User: The target is a DUF4279 domain-containing protein.

Target sequence: MSITGNCSLNISSTNLDFDLLGKLNLTPTSVVGKGDFLTSKRKALYDVWIFEIQITNTFPLNNALESIAGHLSNVRHELSSLKSRYDVSLNCYLRSDYAQMGIDIAPEILKSIAELELGLQIHILSFGGVDS

Starting antibody Fv, numbered sequentially along each chain: VH: EVKLHQSGAELVNPGASVKISCKAPGYSFFNNAIEWVKQRPGHGLEWIGEILLDDGETNYNEKFKDKATFTADTSSNTAYMQLSSLTSDDSAVYYCAKSNIQYWGQGTTVTVSS VL: DIELTQSPSSMYASLGERVTITCKASQDIRDRVNWFQQKPGKSPKTLIYHTKFLMDGVPSRFSGSGSGQDYSLIISSLEFEDMGIYYCLQYYSPTRTFGGGTKLELK

This is the structural model for those sequences.
């Protein structure tokens, strides 16, 4: 089954200390500060730090989650400090052109995420684009 | 790694229009904007504006609002910039960028012939 | 629009020299500054995001600092590959603006 999208580590707060986030040794794919314009008419309500890995036919969800969880295992003390102060979660944005999709998360990946004590949010965009 | 892929170089006549594409990787829940930047030879960088790929909302630099028009194809995650009424001042390299201009496309050279 | 005044506009420096490039904003931009390097015929390469954080693969001789209206890019020991044009960007306002650039040439 072909699913695309991304998997991300999201860290948010009304006041993030970006020096502490730098200790994760991850280059964020996006940084949004409270009060930043998201559009010409909308401002961000929170500081948000995001590191995304794209999900493709050759780099599926399990690989993306394993990559993020593996890195975070090497910085557990820094992650634990951030979790005590901020909202920290794994967020998967999954996309399919079919009306129905199935996802599979390997048991060892679920164990790693659970040991890191991270929430996992899954956002699904499933198109019913098949005409009969 | 964030890769932005732009359409190829354009040689066009004065007064014509040109349309440049920028294909972005994936969908981002935050900061889903594609930003556009102009660079003329020997000149600095100028921000043209942005378009959000999810709903097509645009924000233009006032200097370029009568020159550039942004559109997007959400299904292919592709942004477009059309430049109209071309003059020699529009000869430049045009870049797309993402994530508060942290990631850059390879650039598209537009040359307006005399 | 927020004006960024970048200094110097050009400079010559020797290998091994410490180089400092400054970017002054017309108002407080709350650390929303990126720094880029551009070599002839190439797209800009982001060196530093959010004032002081290095992009992956950028040598540790590069650093950034600043707050409020005053920001700096520092090269601790200049190498030959560091020649090019350097730009700052503010992304604090919805209308992004760039510094005028600093051309760095070998002495």
């Amino acid at each position: 089954m072909s699913i695309t999208g991304n998997c991300s580590l999201n860290i948010s707060s009304t006041n993030l200390d970006f020096d502490l986030l730098g200790k994760l040794n991850l280059t964020p794919t996006s940084v949004v500060g409270k009060g930043d314009f998201l559009t010409s008419k909308r401002k961000a309500l929170y500081d948000v730090w995001i590191f995304e890995i794209q999900i493709t036919n050759t780099f599926p969800l399990n690989n993306a989650l394993e990559s993020i969880a593996g890195h975070l295992s090497n910085v557990r003390h820094e992650l634990s400090s951030l979790k005590s102060r901020y909202d920290v979660s794994l967020n998967c944005y999954l996309r399919s052109d079919y009306a129905q999709m199935g996802i599979d998360i390997a048991p060892e990946i679920l164990k790693s995420i659970a040991e890191l004590e991270l929430g996992l949010q899954i956002h699904i965009l499933s198109f019913g684009g098949v005409d009969s | 790694e964030v890769k932005l892929h732009q359409s190829g170089a354009e040689l066009v006549n004065p007064g014509a229009s040109v349309k440049i594409s920028c294909k972005a990787p994936g969908y981002s829940f935050f900061n889903n904007a594609i930003e556009w930047v102009k660079q003329r030879p020997g000149h600095g960088l100028e921000w043209i504006g942005e378009i959000l790929l999810d709903d097509g909302e645009t924000n233009y630099n006032e200097k370029f609002k009568d020159k550039a028009t942004f559109t997007a194809d959400t299904s292919s995650n592709t942004a477009y910039m059309q430049l109209s009424s071309l003059t020699s001042d529009d000869s430049a390299v045009y870049y797309c960028a993402k994530s508060n201009i942290q990631y850059w496309g390879q650039g598209t050279t537009v040359t307006v012939s005399s | 629009d927020i004006e960024l005044t970048q200094s110097p506009s050009s400079m010559y420096a020797s290998l091994g020299e410490r180089v400092t490039i400054t970017c002054k904003a017309s108002q407080d931009i709350r650390d929303r500054v990126n720094w880029f390097q551009q070599k002839p015929g190439k797209s800009p390469k982001t060196l530093i995001y959010h004032t002081k954080f290095l992009m992956d693969g950028v040598p540790s001789r590069f650093s950034g600092s600043g707050s409020g209206q005053d920001y700096s890019l520092i090269i601790s020991s200049l190498e030959f590959e560091d020649m090019g044009i350097y730009y700052c960007l503010q992304y604090y306002s919805p209308t992004r603006t760039f510094g005028g650039g600093t051309k760095l040439e070998l002495k």

Model: Every structure and binding outcome here is computed, not measured.

User: The first trial changes heavy phenylalanine 29 to tyrosine, phenylalanine 30 to isoleucine and leucine 52 to aspartate. Respectively, the originals graze target Glu52, rest against Val48 and Ile50, and touch Thr39. Would this variant beat the start?

Model: Probably not; they'd be about even, so the start remains the working design. Heavy Tyr29 meets target Ile50 and Tyr93, heavy Ile30 meets target Val32 and Ile50, and heavy Asp52 and Glu57 pair with target Arg42 and Lys41. These contacts bring no evident advantage.

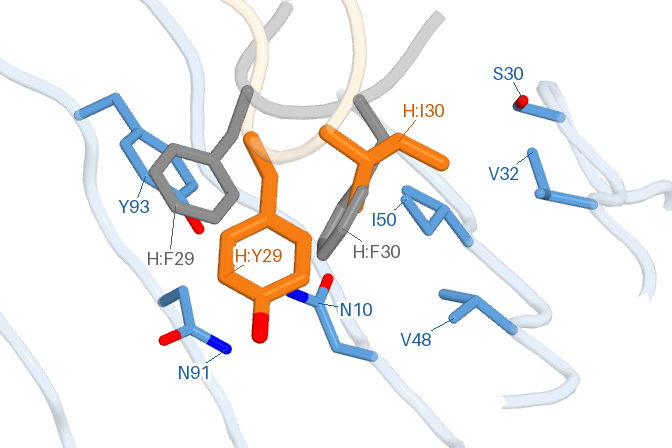
Heavy phenylalanine 30 to isoleucine and phenylalanine 29 to tyrosine (old gray, new orange), with target Val32, Ile50 and Tyr93 (blue). Here and below, any dashes link polar atoms that lie close in one sampled model; only those that persist from model to model count as bonds in the text.

User: Heavy Tyr27 contacts target Asn6 and Tyr93, heavy Ser99 hydrogen-bonds to target Thr29, and light Pro94 touches target Phe37. After heavy tyrosine 27 to glutamine, heavy serine 99 to asparagine and light proline 94 to serine, is binding more or less avid?

Model: Less avid, the prediction suggests, with no reliable pose. Losing ring contacts with target aromatics may contribute.

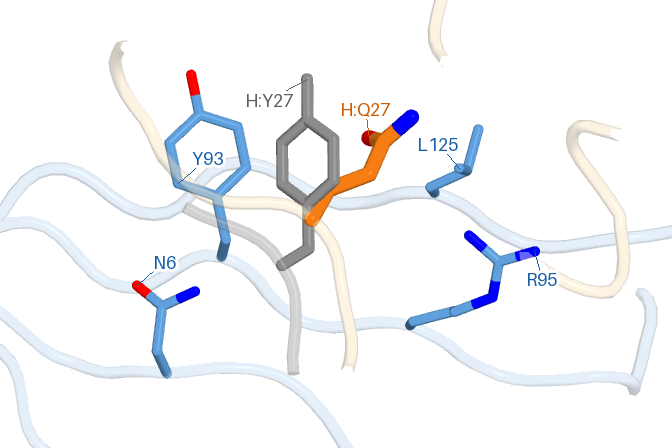
Heavy tyrosine 27 to glutamine, with target Asn6 and Tyr93.

User: Assess heavy asparagine 31 to threonine with light histidine 50 to tyrosine, phenylalanine 53 to tyrosine and aspartate 56 to glutamine. The asparagine brushes target Ser30; the light residues contact target Phe18, Asp19 and Thr27.

Model: Predicted affinity roughly holds, and nothing is kept. Both tyrosines reach target Val31, light Gln56 loses steady contact, and heavy Thr31 grazes target Leu38. New salt bridges to target Arg42 may offset lost hydrogen bonds.

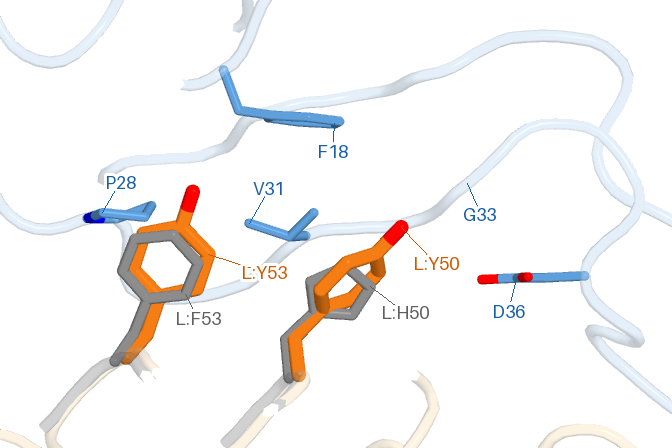
Light phenylalanine 53 and histidine 50 to tyrosine, with target Phe18, Pro28 and Val31, the old binder overlaid on the new pose.

User: Tell me what heavy asparagine 100 to glutamate does alongside light methionine 55 to leucine, serine 93 to tyrosine and proline 94 to aspartate. The asparagine bonds to target Val31's backbone; the others lie by target Thr27 and Phe37.

Model: It sharply lowers predicted affinity, leaving no dependable pose. Acids may suit neither that backbone nor target Phe37's ring.

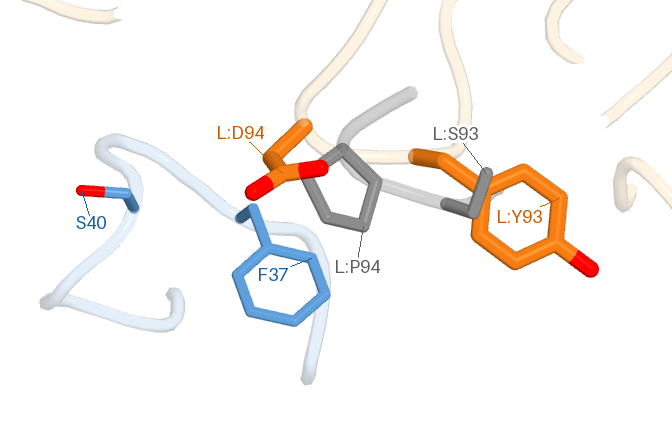
Light proline 94 to aspartate and serine 93 to tyrosine, with target Phe37 and Ser40.

User: With only heavy asparagine 31 to glutamate, heavy glutamine 102 to leucine and light methionine 55 to phenylalanine, would binding stay the same? The originals skim target Ser30, bond to Pro28 and touch Thr27.

Model: No, it is expected to decrease. The pose is uncertain, but leucine's inability to form side-chain hydrogen bonds could matter.

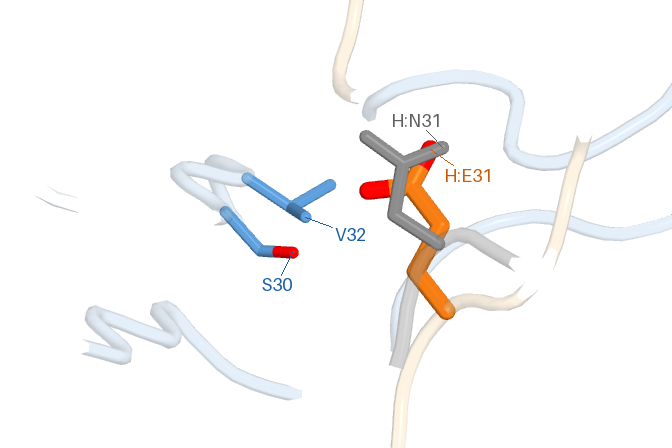
Heavy asparagine 31 to glutamate, with target Ser30 and Val32.

User: Take heavy phenylalanine 30 to isoleucine and glutamate 57 to lysine, plus light arginine 32 to histidine and phenylalanine 53 to asparagine. The heavy pair contacts target Val48, Ile50 and Thr39; the light pair, target Asp36, Phe18 and Asp19. Is this worse?

Model: Yes, far worse in prediction, without a settled pose. Losing the arginine's salt bridge to target Asp36 is one plausible cost.

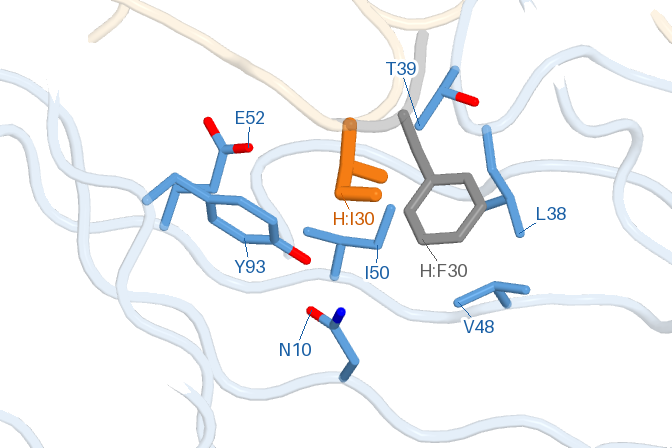
Heavy phenylalanine 30 to isoleucine, with target Val48 and Ile50.

User: Would heavy serine 99 to alanine, with light arginine 32 to lysine and tyrosine 49 to glutamate, beat the working design? Their present partners are target Thr29, Asp36 and Pro28.

Model: Probably not; it is predicted to fall short. No clear pose emerges, though a charge may sit poorly against nonpolar target Pro28.

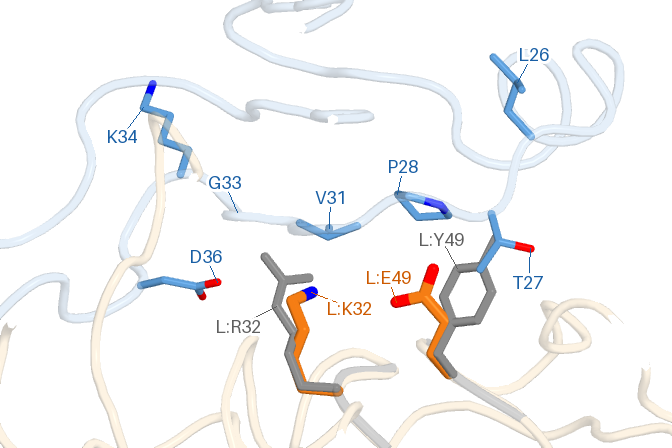
Light tyrosine 49 to glutamate and arginine 32 to lysine, overlaid on the earlier pose, with target Pro28 and Asp36.

User: Does binding tighten or loosen after heavy tyrosine 27 to isoleucine, heavy asparagine 100 to leucine and light proline 94 to tyrosine? The originals engage target Asn6, Tyr93, Val31 and Phe37.

Model: Modelled binding loosens greatly. New contacts are unresolved; lost aromatic packing and hydrogen bonding are possible causes.

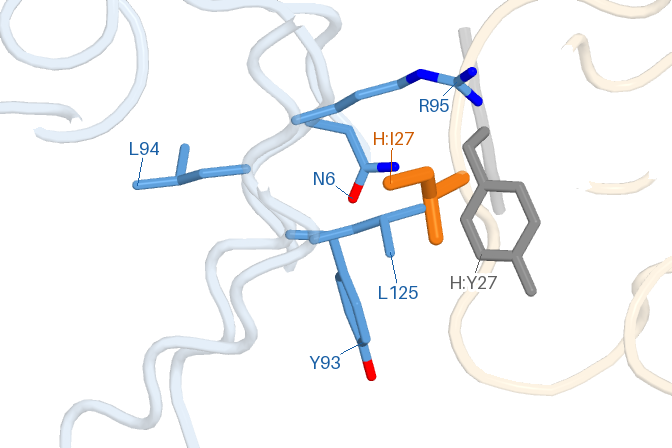
Heavy tyrosine 27 to isoleucine, with target Tyr93 and Leu125.

User: Assess heavy phenylalanine 30, heavy serine 99 and light phenylalanine 53 all to lysine, plus light tyrosine 92 to aspartate. The phenylalanines cover target Val48, Ile50, Phe18 and Asp19, the serine bonds to Thr29, and the tyrosine grazes Phe37.

Model: Expect a large affinity loss, with no trustworthy pose. Burying lysines against hydrophobic patches is probably costly.

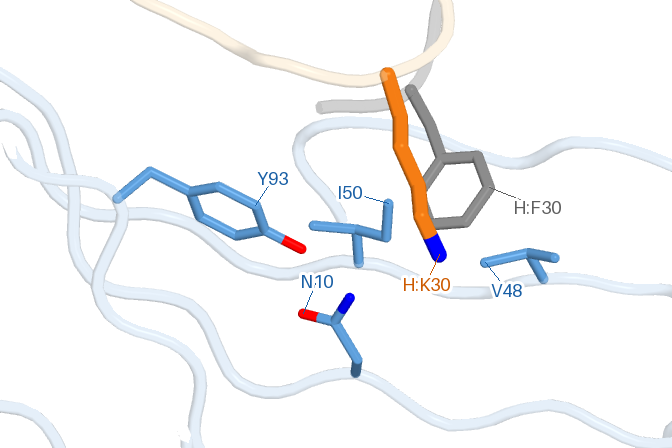
Heavy phenylalanine 30 to lysine, with target Val48 and Ile50.

User: What do heavy serine 28 to threonine, phenylalanine 30 to valine and asparagine 31 to tyrosine do, with light methionine 55 to phenylalanine? The originals adjoin target Glu52, Val48, Ile50, Ser30 and Thr27.

Model: They lower computed affinity steeply. Valine may underfill the phenylalanine's space, but no firm pose supports that.

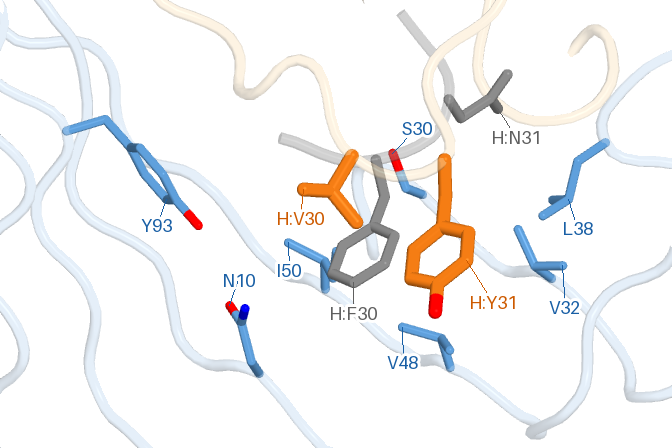
Heavy phenylalanine 30 to valine and asparagine 31 to tyrosine, with target Ser30, Val48 and Ile50.

User: Would binding hold with heavy tyrosine 27 to phenylalanine, heavy serine 28 to threonine and light tyrosine 49 to aspartate? These positions contact target Asn6, Tyr93, Glu52 and Pro28.

Model: No, a large decrease is predicted, and placement is unreliable. The aspartate is the least conservative substitution, again suggesting that acid is unwelcome there.

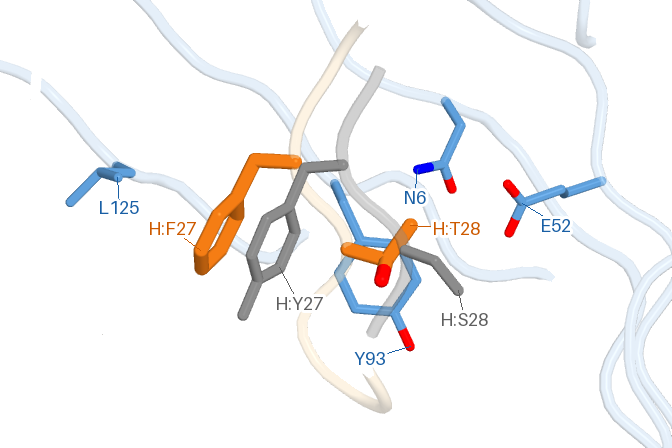
Heavy tyrosine 27 to phenylalanine and serine 28 to threonine, with target Glu52 and Tyr93.

User: Consider heavy serine 28 to threonine, asparagine 31 to histidine, glutamate 57 to aspartate and serine 99 to asparagine, currently beside target Glu52, Ser30, Thr39 and Thr29, respectively. Is this variant worse?

Model: No, it's predicted to be better and becomes the working design. The pose shifts: heavy His31 bonds to target Val31's backbone and leans on Val32, while heavy Asp57 bonds to target Ser40. These gains may outweigh the hydrogen bonds lost, including those of both serines.

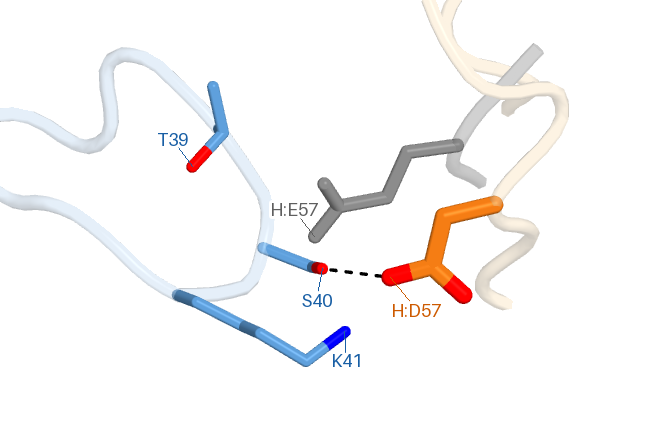
Heavy glutamate 57 to aspartate, with target Thr39, Ser40 and Lys41.

User: Would heavy tyrosine 27 to aspartate and glutamine 102 to asparagine, with light phenylalanine 53 to tryptophan and leucine 54 to phenylalanine, beat that? The tyrosine now nestles against target Tyr93, His123 and Leu125; the others border target Thr29, Phe18, Pro28, Val31 and Thr27.

Model: Probably not; it falls far short in prediction, with no convincing pose. Aspartate likely cannot replace the tyrosine's broad packing.

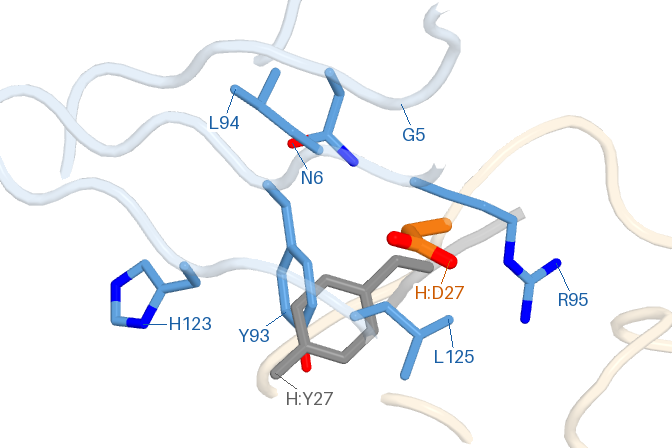
Heavy tyrosine 27 to aspartate, with target Tyr93, His123 and Leu125.

User: Is binding more or less avid after heavy glycine 26 to arginine, tyrosine 27 to arginine and phenylalanine 30 to leucine, plus light leucine 54 to asparagine? The rings cover the target's Tyr93 and Ile50 patches; the others skim target Arg95 and Thr27.

Model: Much less avid, as modelled. Contacts are unclear, but removing two rings and adding positive charge near target Arg95 could both hurt.

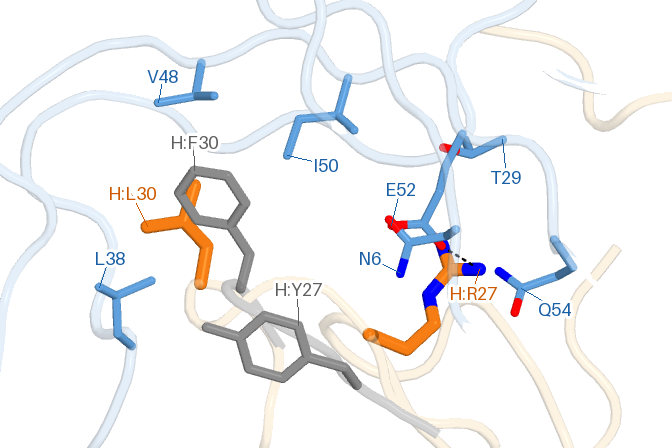
Heavy phenylalanine 30 to leucine and tyrosine 27 to arginine, with target Asn6, Val48 and Ile50.

User: Assess heavy phenylalanine 29 to tyrosine, leucine 52 to aspartate and aspartate 57 to glutamate. They currently contact target Tyr93, Thr39 and Ser40.

Model: An affinity gain is expected, and all three carry forward. Heavy Tyr29 and Asp52 keep those partners, the restored heavy Glu57 forms a salt bridge with target Lys41, and heavy Glu50 bonds to target Ser40. Acids plausibly complement this basic loop.

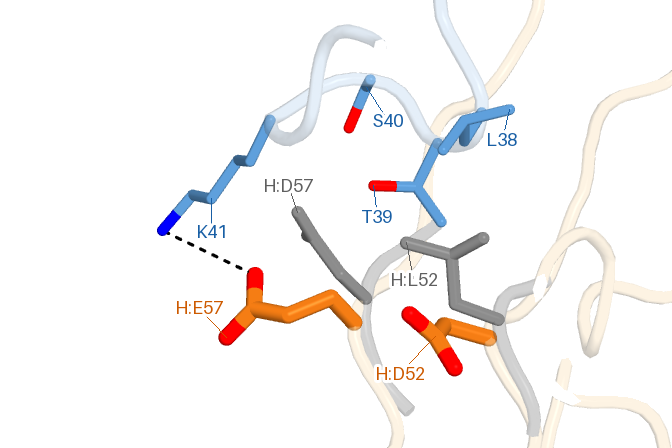
Heavy leucine 52 to aspartate and aspartate 57 to glutamate, with target Thr39, Ser40 and Lys41.

User: Tell me what light tyrosine 49 to glutamine and proline 94 to methionine do. The tyrosine engages target Pro28, Ser30 and Val31; the proline, target Phe37.

Model: They raise predicted affinity, and both are kept. Light Gln49 hydrogen-bonds to the target backbone at Thr29 and Val31, while light Met94 spans target Phe37 and Ser40. The neutral amide, the longer flexible side chain, or both may help.

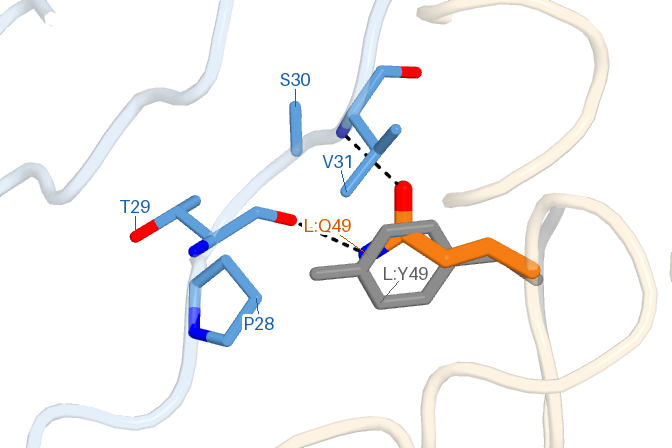
Light tyrosine 49 to glutamine, with target Thr29, Ser30 and Val31.

User: Which design is best overall?

Model: This working design, predicted to be far better than the start, with a moderately confident interface: VH: EVKLHQSGAELVNPGASVKISCKAPGYTYFHNAIEWVKQRPGHGLEWIGEIDLDDGETNYNEKFKDKATFTADTSSNTAYMQLSSLTSDDSAVYYCAKNNIQYWGQGTTVTVSS VL: DIELTQSPSSMYASLGERVTITCKASQDIRDRVNWFQQKPGKSPKTLIQHTKFLMDGVPSRFSGSGSGQDYSLIISSLEFEDMGIYYCLQYYSMTRTFGGGTKLELK

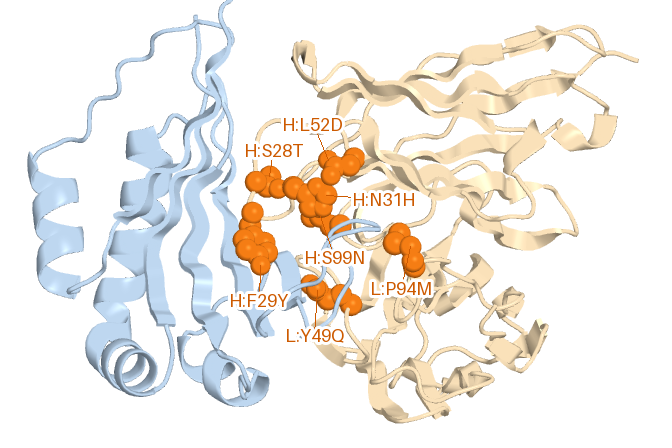
The final complex, target pale blue and binder pale orange, with side chains differing from the start as orange spheres.

User: What does this target want from a binder?

Model: The predictions favor aromatics on its strands: heavy Tyr27 against target Tyr93, His123 and Leu125, and heavy Tyr29 and Phe30 around target Val32. The target loop from Thr39 to Arg42 suits heavy His31 and the acidic heavy Glu50, Asp52 and Glu57.

They also favor neutral hydrogen bonding from light Gln49, hydrophobic light Phe53 and Met94 against target Phe18 and Phe37, and basic light Arg32 and Lys52 opposite target Asp36 and Asp19.

They discourage replacing heavy Tyr27, placing acids at light position 49, and putting charges on hydrophobic patches. Because every trial combines substitutions, each single-position preference remains an inference.